# Mutating a nanobody against a Sel1 repeat protein

The starting design is a 112-residue nanobody sitting on a mostly helical face of a Sel1 repeat family protein from an unclassified Thiomonas. All structures and outcomes here are model predictions, with nothing measured experimentally.

Target, possibly one domain of the protein: MYSNGDGVPQDYAQAVSWLSKAVNQSFAPAEDALGTMYAKGLGVPQDDVIAYELYNISATNASPQHNYAAANREKLGAQMTQRQLAEGQSLTRRMLNMGILNAIKSMR

Starting nanobody: EVQLVESGGGLVQAGGSLRLSCVASGIDFEYIVVAWYRQPPGNERDWVATIFGSGIDYADSVKGRFTVSRDNAKNTLYLQMNSLEPEDTATYYCWDLNHDIWGQGTLVTVSS

The predicted pose of the binder on its target:
């Protein structure tokens, strides 16, 4: 299984790069959108644990009236194992130590 | 159900202007990341511009000529295209990145 970007559509890979800039600004909708990219494998390898944690961070930062990430987190979490949810907690610690994007890069 | 509908495309001469609209239902543009993309005939979709919060970012090829704006009351995203060139000929799409929903597109043809 190849991990390079040759098979990734150009518009999705560019969107991931650009969302990463917005995530560095702690913009809750960008965190939610990047979570969706990981949940569906759009421009990145699919990964429910990364997606869940991005939704969780976004939900913490979002307005209560328009918290799309909380709904996305609940839906994704319902299909995740307890082991995957525990892995999310480990990822949270890495995110606190090294930043969101650096922690994601440090995984595999 | 989330839907996006683009409009405002048409035929325009080089140097002219057009304003495209993207109207959303089922979501509020203010609380998502939305992008304009375009697909030239026979080519892949290219990024044009994105709006997130109060920030807007543009592709180098359109910077200074295109302006994105959002009308939250009408839940509508606009793309004002000035100084159009034949290379701007494409079908223009809006994309809700949070839900991965695309509009149907609106065709812009720029004649020389």
């Amino acid at each position: 299984m190849y991990s390079n970007g040759d098979g990734v559509p150009q518009d999705y890979a560019q969107a991931v790069s650009w969302l990463s800039k917005a995530v560095n600004q702690s913009f809750a909708p960008a965190e939610d959108a990047l979570g969706t990219m990981y949940a569906k494998g759009l421009g990145v390898p699919q990964d429910d644990v990364i997606a869940y944690e991005l939704y969780n961070i976004s939900a913490t930062n979002a307005s209560p009236q328009h918290n799309y990430a909380a709904a996305n987190r609940e839906k994704l979490g319902a299909q995740m194992t307890q082991r995957q949810l525990a892995e999310g907690q480990s990822l949270t610690r890495r995110m606190l130590n090294m930043g969101i994007l650096n922690a994601i890069k440090s995984m595999r | 159900e989330v839907q996006l509908v683009e409009s405002g495309g048409g035929l325009v001469q080089a140097g002219g202007s057009l304003r495209l609209s993207c109207v959303a239902s089922g979501i509020d543009f203010e609380y998502i990341v939305v992008a304009w993309y375009r697909q030239p005939p026979g080519n892949e979709r290219d990024w044009v511009a994105t709006i997130f919060g109060s920030g807007i970012d543009y592709a180098d090829s359109v910077k200074g000529r295109f302006t994105v704006s959002r009308d939250n009351a009408k839940n509508t995203l606009y793309l004002q295209m000035n100084s159009l060139e034949p290379e701007d000929t494409a079908t223009y799409y809006c994309w809700d990145l949070n839900h991965d929903i695309w509009g149907q597109g609106t065709l812009v043809t720029v004649s020389s």

Numbering runs sequentially along each chain, without an antibody scheme. The nanobody's CDR1 loop lies against the target's His66 and Tyr68, while CDR2 and framework residue Trp47 meet the target's Trp18. CDR3 reaches across the target from Tyr12 to Asp32 and Lys40.

Every mutation is in the nanobody. Each mutant is built on and compared with the reference, the best design so far, and only an improvement is carried forward.

## 1. Positions 50 and 52

Problem: In CDR2, Thr50 hydrogen-bonds to the target's Trp18, and Phe52 rests on the target's Ala22 and Phe27. Is changing threonine 50 to serine and phenylalanine 52 to leucine predicted to be affinity-enhancing, affinity-reducing or neutral?

Solution: Neutral. Ser50 touches Trp18 without the hydrogen bond, and Leu52 contacts Trp18 and Phe27. Neither that bond nor the ring at 52 seems essential.

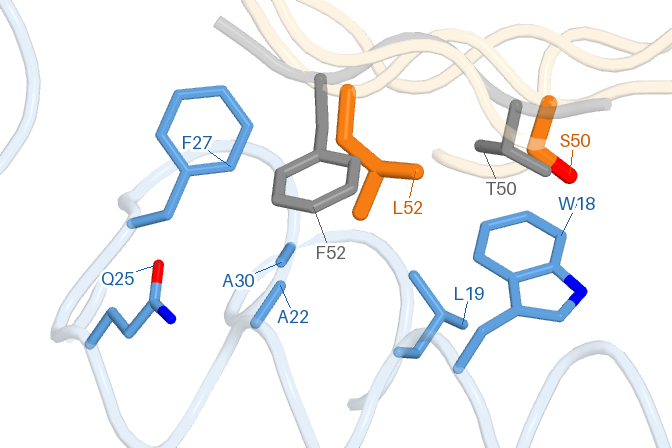
Threonine 50 to serine and phenylalanine 52 to leucine near the target's Trp18 and Phe27, with old side chains gray, new ones orange and target residues blue. Throughout, dashed lines are the polar contacts of just the one model drawn; the text counts only contacts that most of the models share.

## 2. Position 98

Problem: Asn98 in CDR3 touches the target's Ala33 and hydrogen-bonds to its Asp32, Thr36 and Pro29 backbone. Should asparagine 98 to tyrosine be avoided?

Solution: Yes, predicted binding drops. The mutant has no reliable pose, but a bulky ring probably cannot reproduce the small amide's hydrogen bonds.

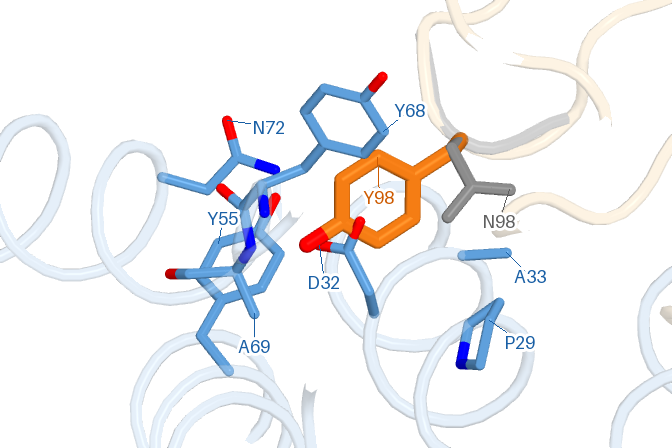
Asparagine 98 to tyrosine, overlaid on the earlier pose, near the target's Pro29, Asp32 and Ala33.

## 3. Position 53

Problem: Gly53 in CDR2 grazes the target's Phe27. How is predicted binding affected by glycine 53 to serine?

Solution: Negatively, and no dependable placement emerges. The loop may need a backbone shape that glycine adopts most easily.

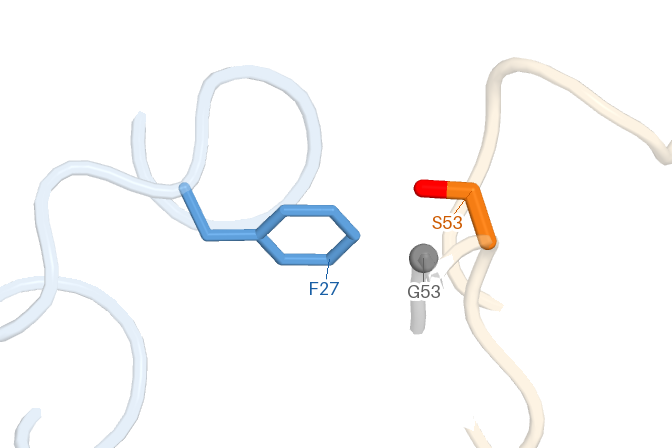
Glycine 53 to serine beside the target's Phe27.

## 4. Positions 27 and 32

Problem: In CDR1, Ile27 brushes the target's Tyr68 and Ile32 leans on it. What do isoleucine 27 to valine and isoleucine 32 to leucine do to predicted affinity?

Solution: Nothing meaningful. Both new side chains contact Tyr68, whose ring apparently accepts similar hydrophobic shapes.

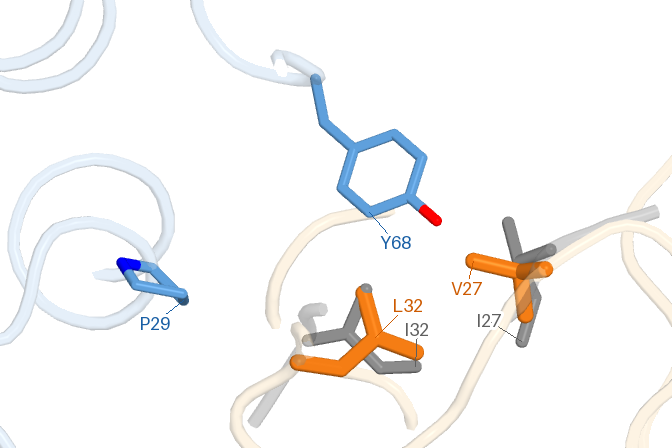
Isoleucine 27 to valine and isoleucine 32 to leucine near the target's Pro29 and Tyr68.

## 5. Positions 27 and 31

Problem: Ile27 skims the target's Tyr68, and Tyr31 lies against the target's His66. How would you classify the predicted effect of isoleucine 27 to valine plus tyrosine 31 to phenylalanine?

Solution: Neutral. Val27 meets Tyr68 and Phe31 keeps the His66 contact, suggesting that the tyrosine hydroxyl is dispensable.

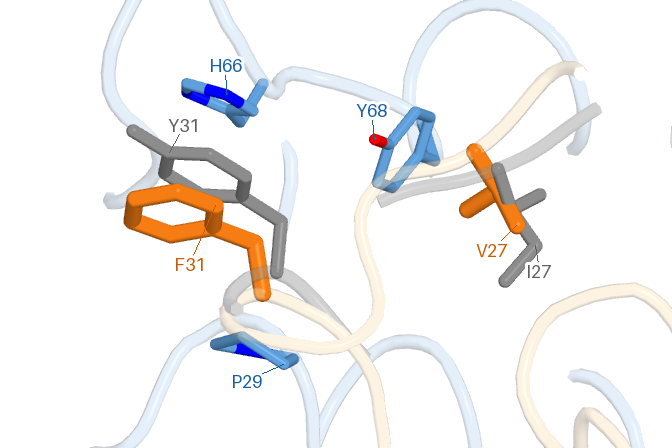
Isoleucine 27 to valine and tyrosine 31 to phenylalanine near the target's His66 and Tyr68.

## 6. Positions 31 and 53

Problem: Tyr31 rests on the target's His66, while Gly53 just reaches the target's Phe27. Should tyrosine 31 to phenylalanine with glycine 53 to valine be avoided?

Solution: Yes, modelled binding weakens, and the pose is too uncertain to read. Phe31 is tolerated in mutant 5, so losing glycine is the likelier cause.

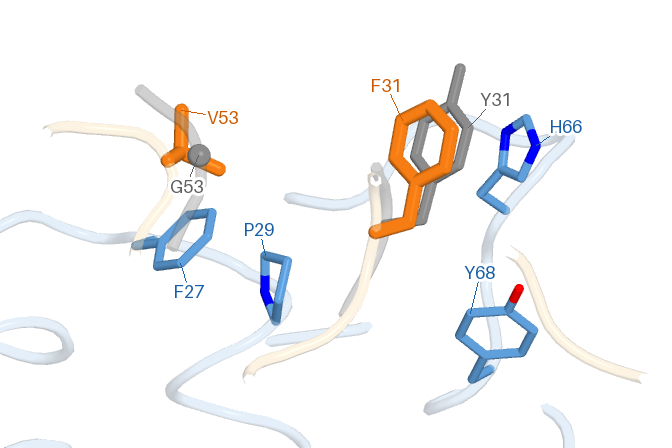
Tyrosine 31 to phenylalanine and glycine 53 to valine near the target's His66 and Phe27.

## 7. Position 50

Problem: Thr50 both touches and hydrogen-bonds to the target's Trp18. How is predicted binding affected by threonine 50 to isoleucine?

Solution: Positively, so Ile50 enters the reference. The hydrogen bond goes, as does the contact between the nanobody's Leu97 and Trp18. Ile50 still lies against that broad ring, which plausibly prefers a larger hydrocarbon neighbor to a hydroxyl.

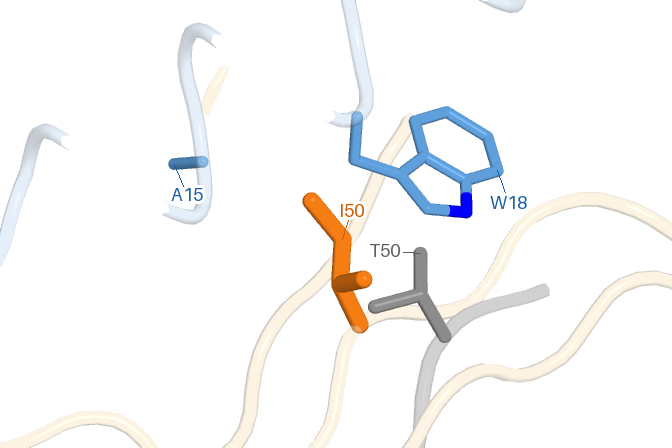
Threonine 50 to isoleucine beside the target's Ala15 and Trp18.

## 8. Position 27

Problem: In the new reference, Ile27 sits against the target's Tyr68. What does isoleucine 27 to leucine do to predicted affinity?

Solution: It holds about steady. Leu27 only grazes Tyr68, so a close fit here seems to matter little.

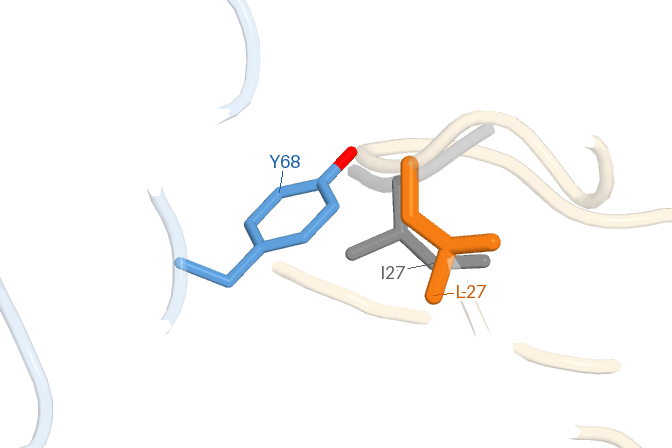
Isoleucine 27 to leucine beside the target's Tyr68.

## 9. Positions 31 and 50

Problem: Tyr31 contacts the target's His66, and Ile50 the target's Trp18. Is tyrosine 31 to asparagine with isoleucine 50 to threonine predicted to enhance affinity, reduce it or leave it unchanged?

Solution: It reduces predicted affinity. Asn31 hydrogen-bonds to His66 and Thr50 stays on Trp18, but the nanobody shifts. Its Asp57 gains a salt bridge to the target's Lys21, while its Ile27 and Asp28 lose contacts with the target's Tyr68. Either mutation could be responsible.

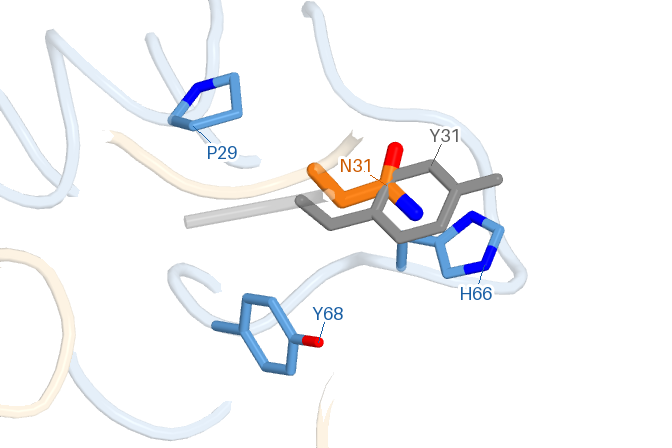
Tyrosine 31 to asparagine near the target's His66 and Tyr68.

## 10. Position 31

Problem: The reference still has Tyr31 against the target's His66. Should tyrosine 31 to asparagine alone be avoided?

Solution: Yes, expected binding falls. The pose moves, Asn31 trades His66 for the target's Tyr68, and the nanobody's Val33 leaves the target's Ala33 while gaining its Phe27. A ring at 31 probably helps hold the nanobody in place.

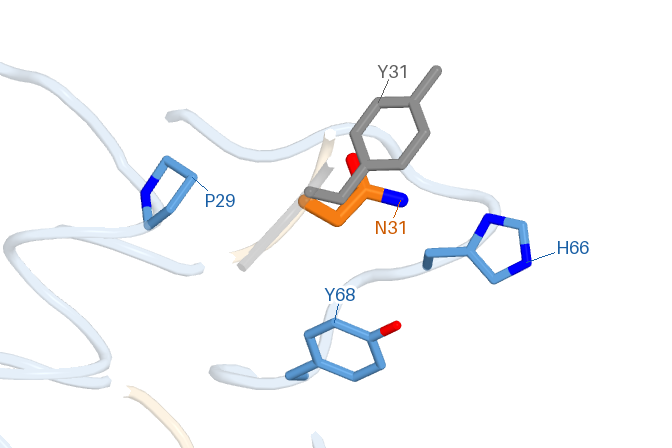
Tyrosine 31 to asparagine with the target's Pro29, His66 and Tyr68.

## 11. Positions 52 and 97

Problem: Phe52 now touches the target's Trp18 and Phe27, and Leu97 in CDR3 touches the target's Leu19. How is predicted binding affected by phenylalanine 52 to lysine and leucine 97 to isoleucine?

Solution: Positively, and both join the reference. Lys52 keeps the Trp18 contact, perhaps through its long carbon chain, while Ile97 meets the target's Ala33 and Met37. That nonpolar patch may suit isoleucine, but neither mutation is tested alone.

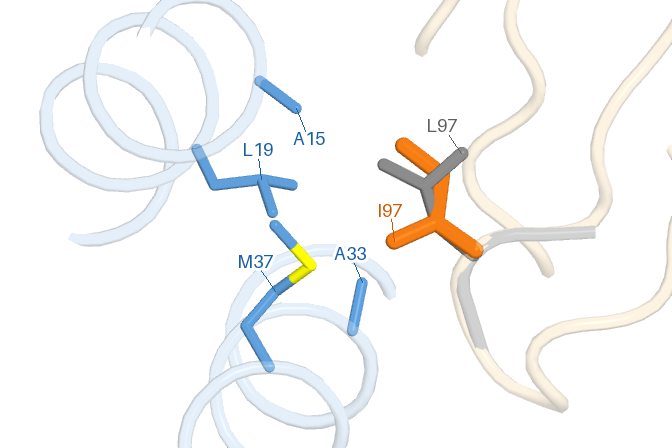
Leucine 97 to isoleucine near the target's Leu19, Ala33 and Met37.

## 12. Positions 28 and 53

Problem: Asp28 in CDR1 hydrogen-bonds to the target's His66 and, through the backbone, its Tyr68. Gly53 skims the target's Phe27. What do aspartate 28 to asparagine and glycine 53 to isoleucine do to predicted affinity?

Solution: They lower it sharply. Asn28 keeps only the backbone bond, while Ile53 presses against Phe27. Earlier results make position 53 a suspect despite its added contact, though both mutations may contribute.

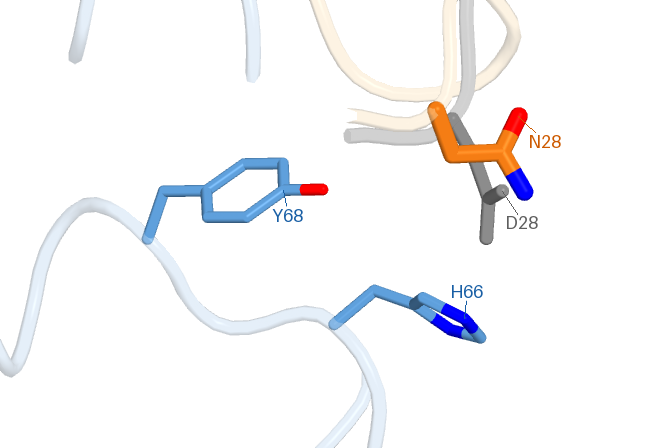
Aspartate 28 to asparagine near the target's His66 and Tyr68.

## 13. Positions 28 and 57

Problem: Asp28 bonds with the target's His66 and Tyr68, and Asp57 in CDR2 hydrogen-bonds to the target's Trp18. How would you classify the predicted effect of aspartate 28 to serine plus aspartate 57 to asparagine?

Solution: Affinity-enhancing, so the reference takes both. Ser28 retains just the backbone bond to Tyr68, and Asn57 touches Trp18 without a hydrogen bond. These contacts do not explain the gain, although shedding two negative charges may help.

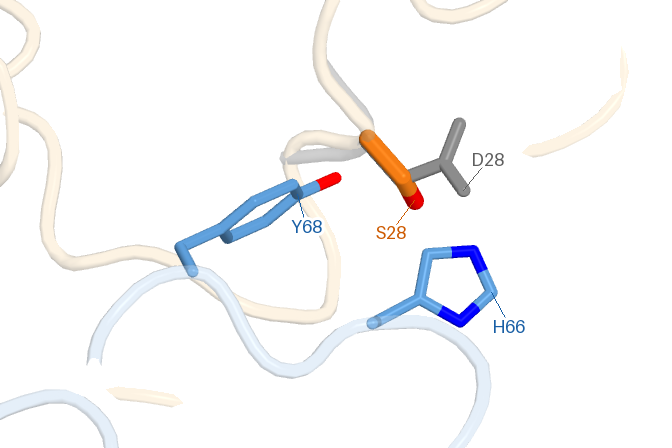
Aspartate 28 to serine near the target's His66 and Tyr68.

## 14. Positions 31 and 53

Problem: Tyr31 now spans the target's His66 and Tyr68, with Gly53 at the edge of the target's Phe27. Should tyrosine 31 to serine with glycine 53 to alanine be avoided?

Solution: Yes, predicted binding drops steeply. Ser31 adds a hydrogen bond to His66 and Ala53 contacts Phe27, but the nanobody's Lys52 leaves the target's Trp18. The new contacts seem poor compensation for losing both the ring and the glycine.

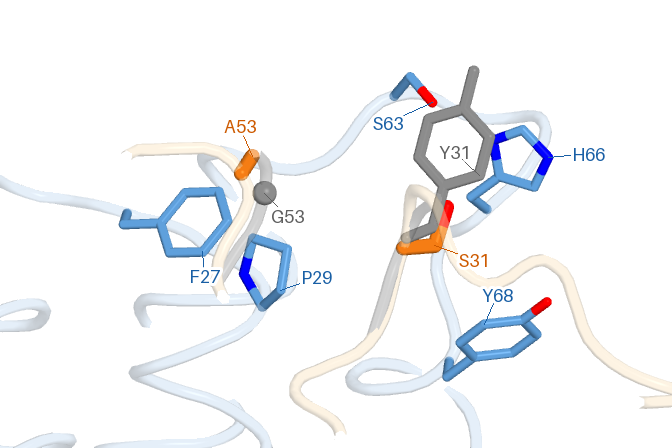
Tyrosine 31 to serine and glycine 53 to alanine near the target's His66, Tyr68 and Phe27.

## 15. Positions 57 and 98

Problem: Asn57 touches the target's Trp18, and Asn98 hydrogen-bonds to the target's Pro29, Asp32, Thr36 and Asn72. How is predicted binding affected by asparagine 57 to glutamate and asparagine 98 to aspartate?

Solution: Very negatively. Glu57 stays on Trp18, but Asp98 keeps only the backbone bond to Thr36 and puts a negative charge beside Asp32. Repulsion and lost bonds are likely causes, though Glu57 may share the blame.

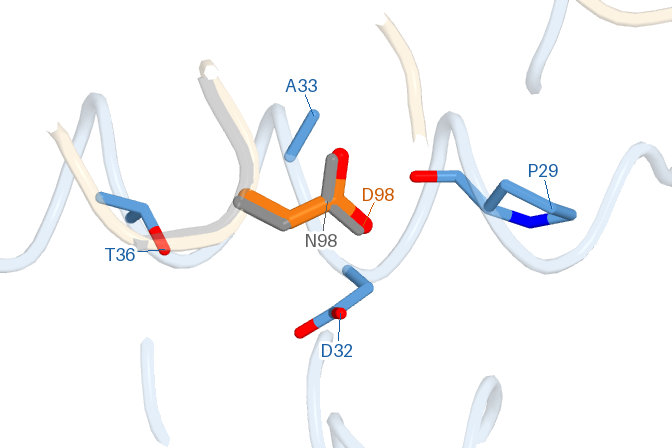
Asparagine 98 to aspartate near the target's Pro29, Asp32 and Thr36.

## 16. Positions 50 and 99

Problem: Ile50 sits against the target's Ala15 and Trp18, and His99 in CDR3 against the target's Tyr68. What do isoleucine 50 to aspartate and histidine 99 to alanine do to predicted affinity?

Solution: They lower it greatly. Asp50 retains only Trp18, while Ala99 leaves Tyr68 and brushes the target's Lys40. A charge on a nonpolar patch and a lost ring contact could each be costly.

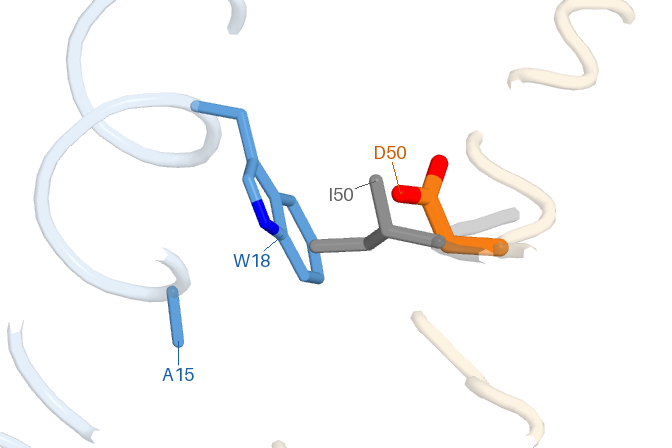
Isoleucine 50 to aspartate beside the target's Ala15 and Trp18.

## What this target wants

The best design is mutant 13, carrying Ser28, Ile50, Lys52, Asn57 and Ile97. Its predicted binding is far better than the starting design's, with moderate confidence in the interface.

Final nanobody: EVQLVESGGGLVQAGGSLRLSCVASGISFEYIVVAWYRQPPGNERDWVAIIKGSGINYADSVKGRFTVSRDNAKNTLYLQMNSLEPEDTATYYCWDINHDIWGQGTLVTVSS

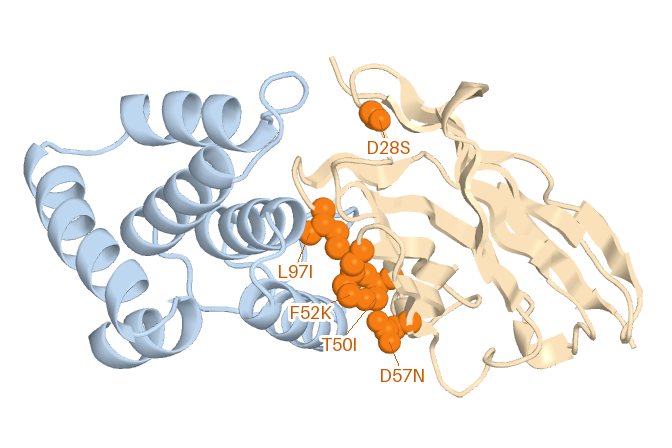
The final complex, with the target pale blue, the nanobody pale orange and side chains that differ from the start as orange spheres.

The predictions favor hydrophobic cover for the target's Trp18, which the nanobody surrounds with Trp47, Ile50, Lys52 and Asn57. Isoleucine at 50 is the only gain isolated to one mutation. Lys52 with Ile97, and Ser28 with Asn57, are favored as pairs.

They also favor keeping a ring at 31 against the target's His66 and Tyr68, glycine at 53, and asparagine at 98 to hydrogen-bond beside the target's Asp32. Positions 27 and 32 tolerate similar hydrophobic residues. The nanobody's Val33, Tyr37, Trp95 and salt-bridging Asp100 also carry the interface but go untested.

The models disfavor small polar residues at 31, every replacement tried at 53, and tyrosine at 98. Acids at 50 or 98 look risky too, though each appears only alongside another mutation.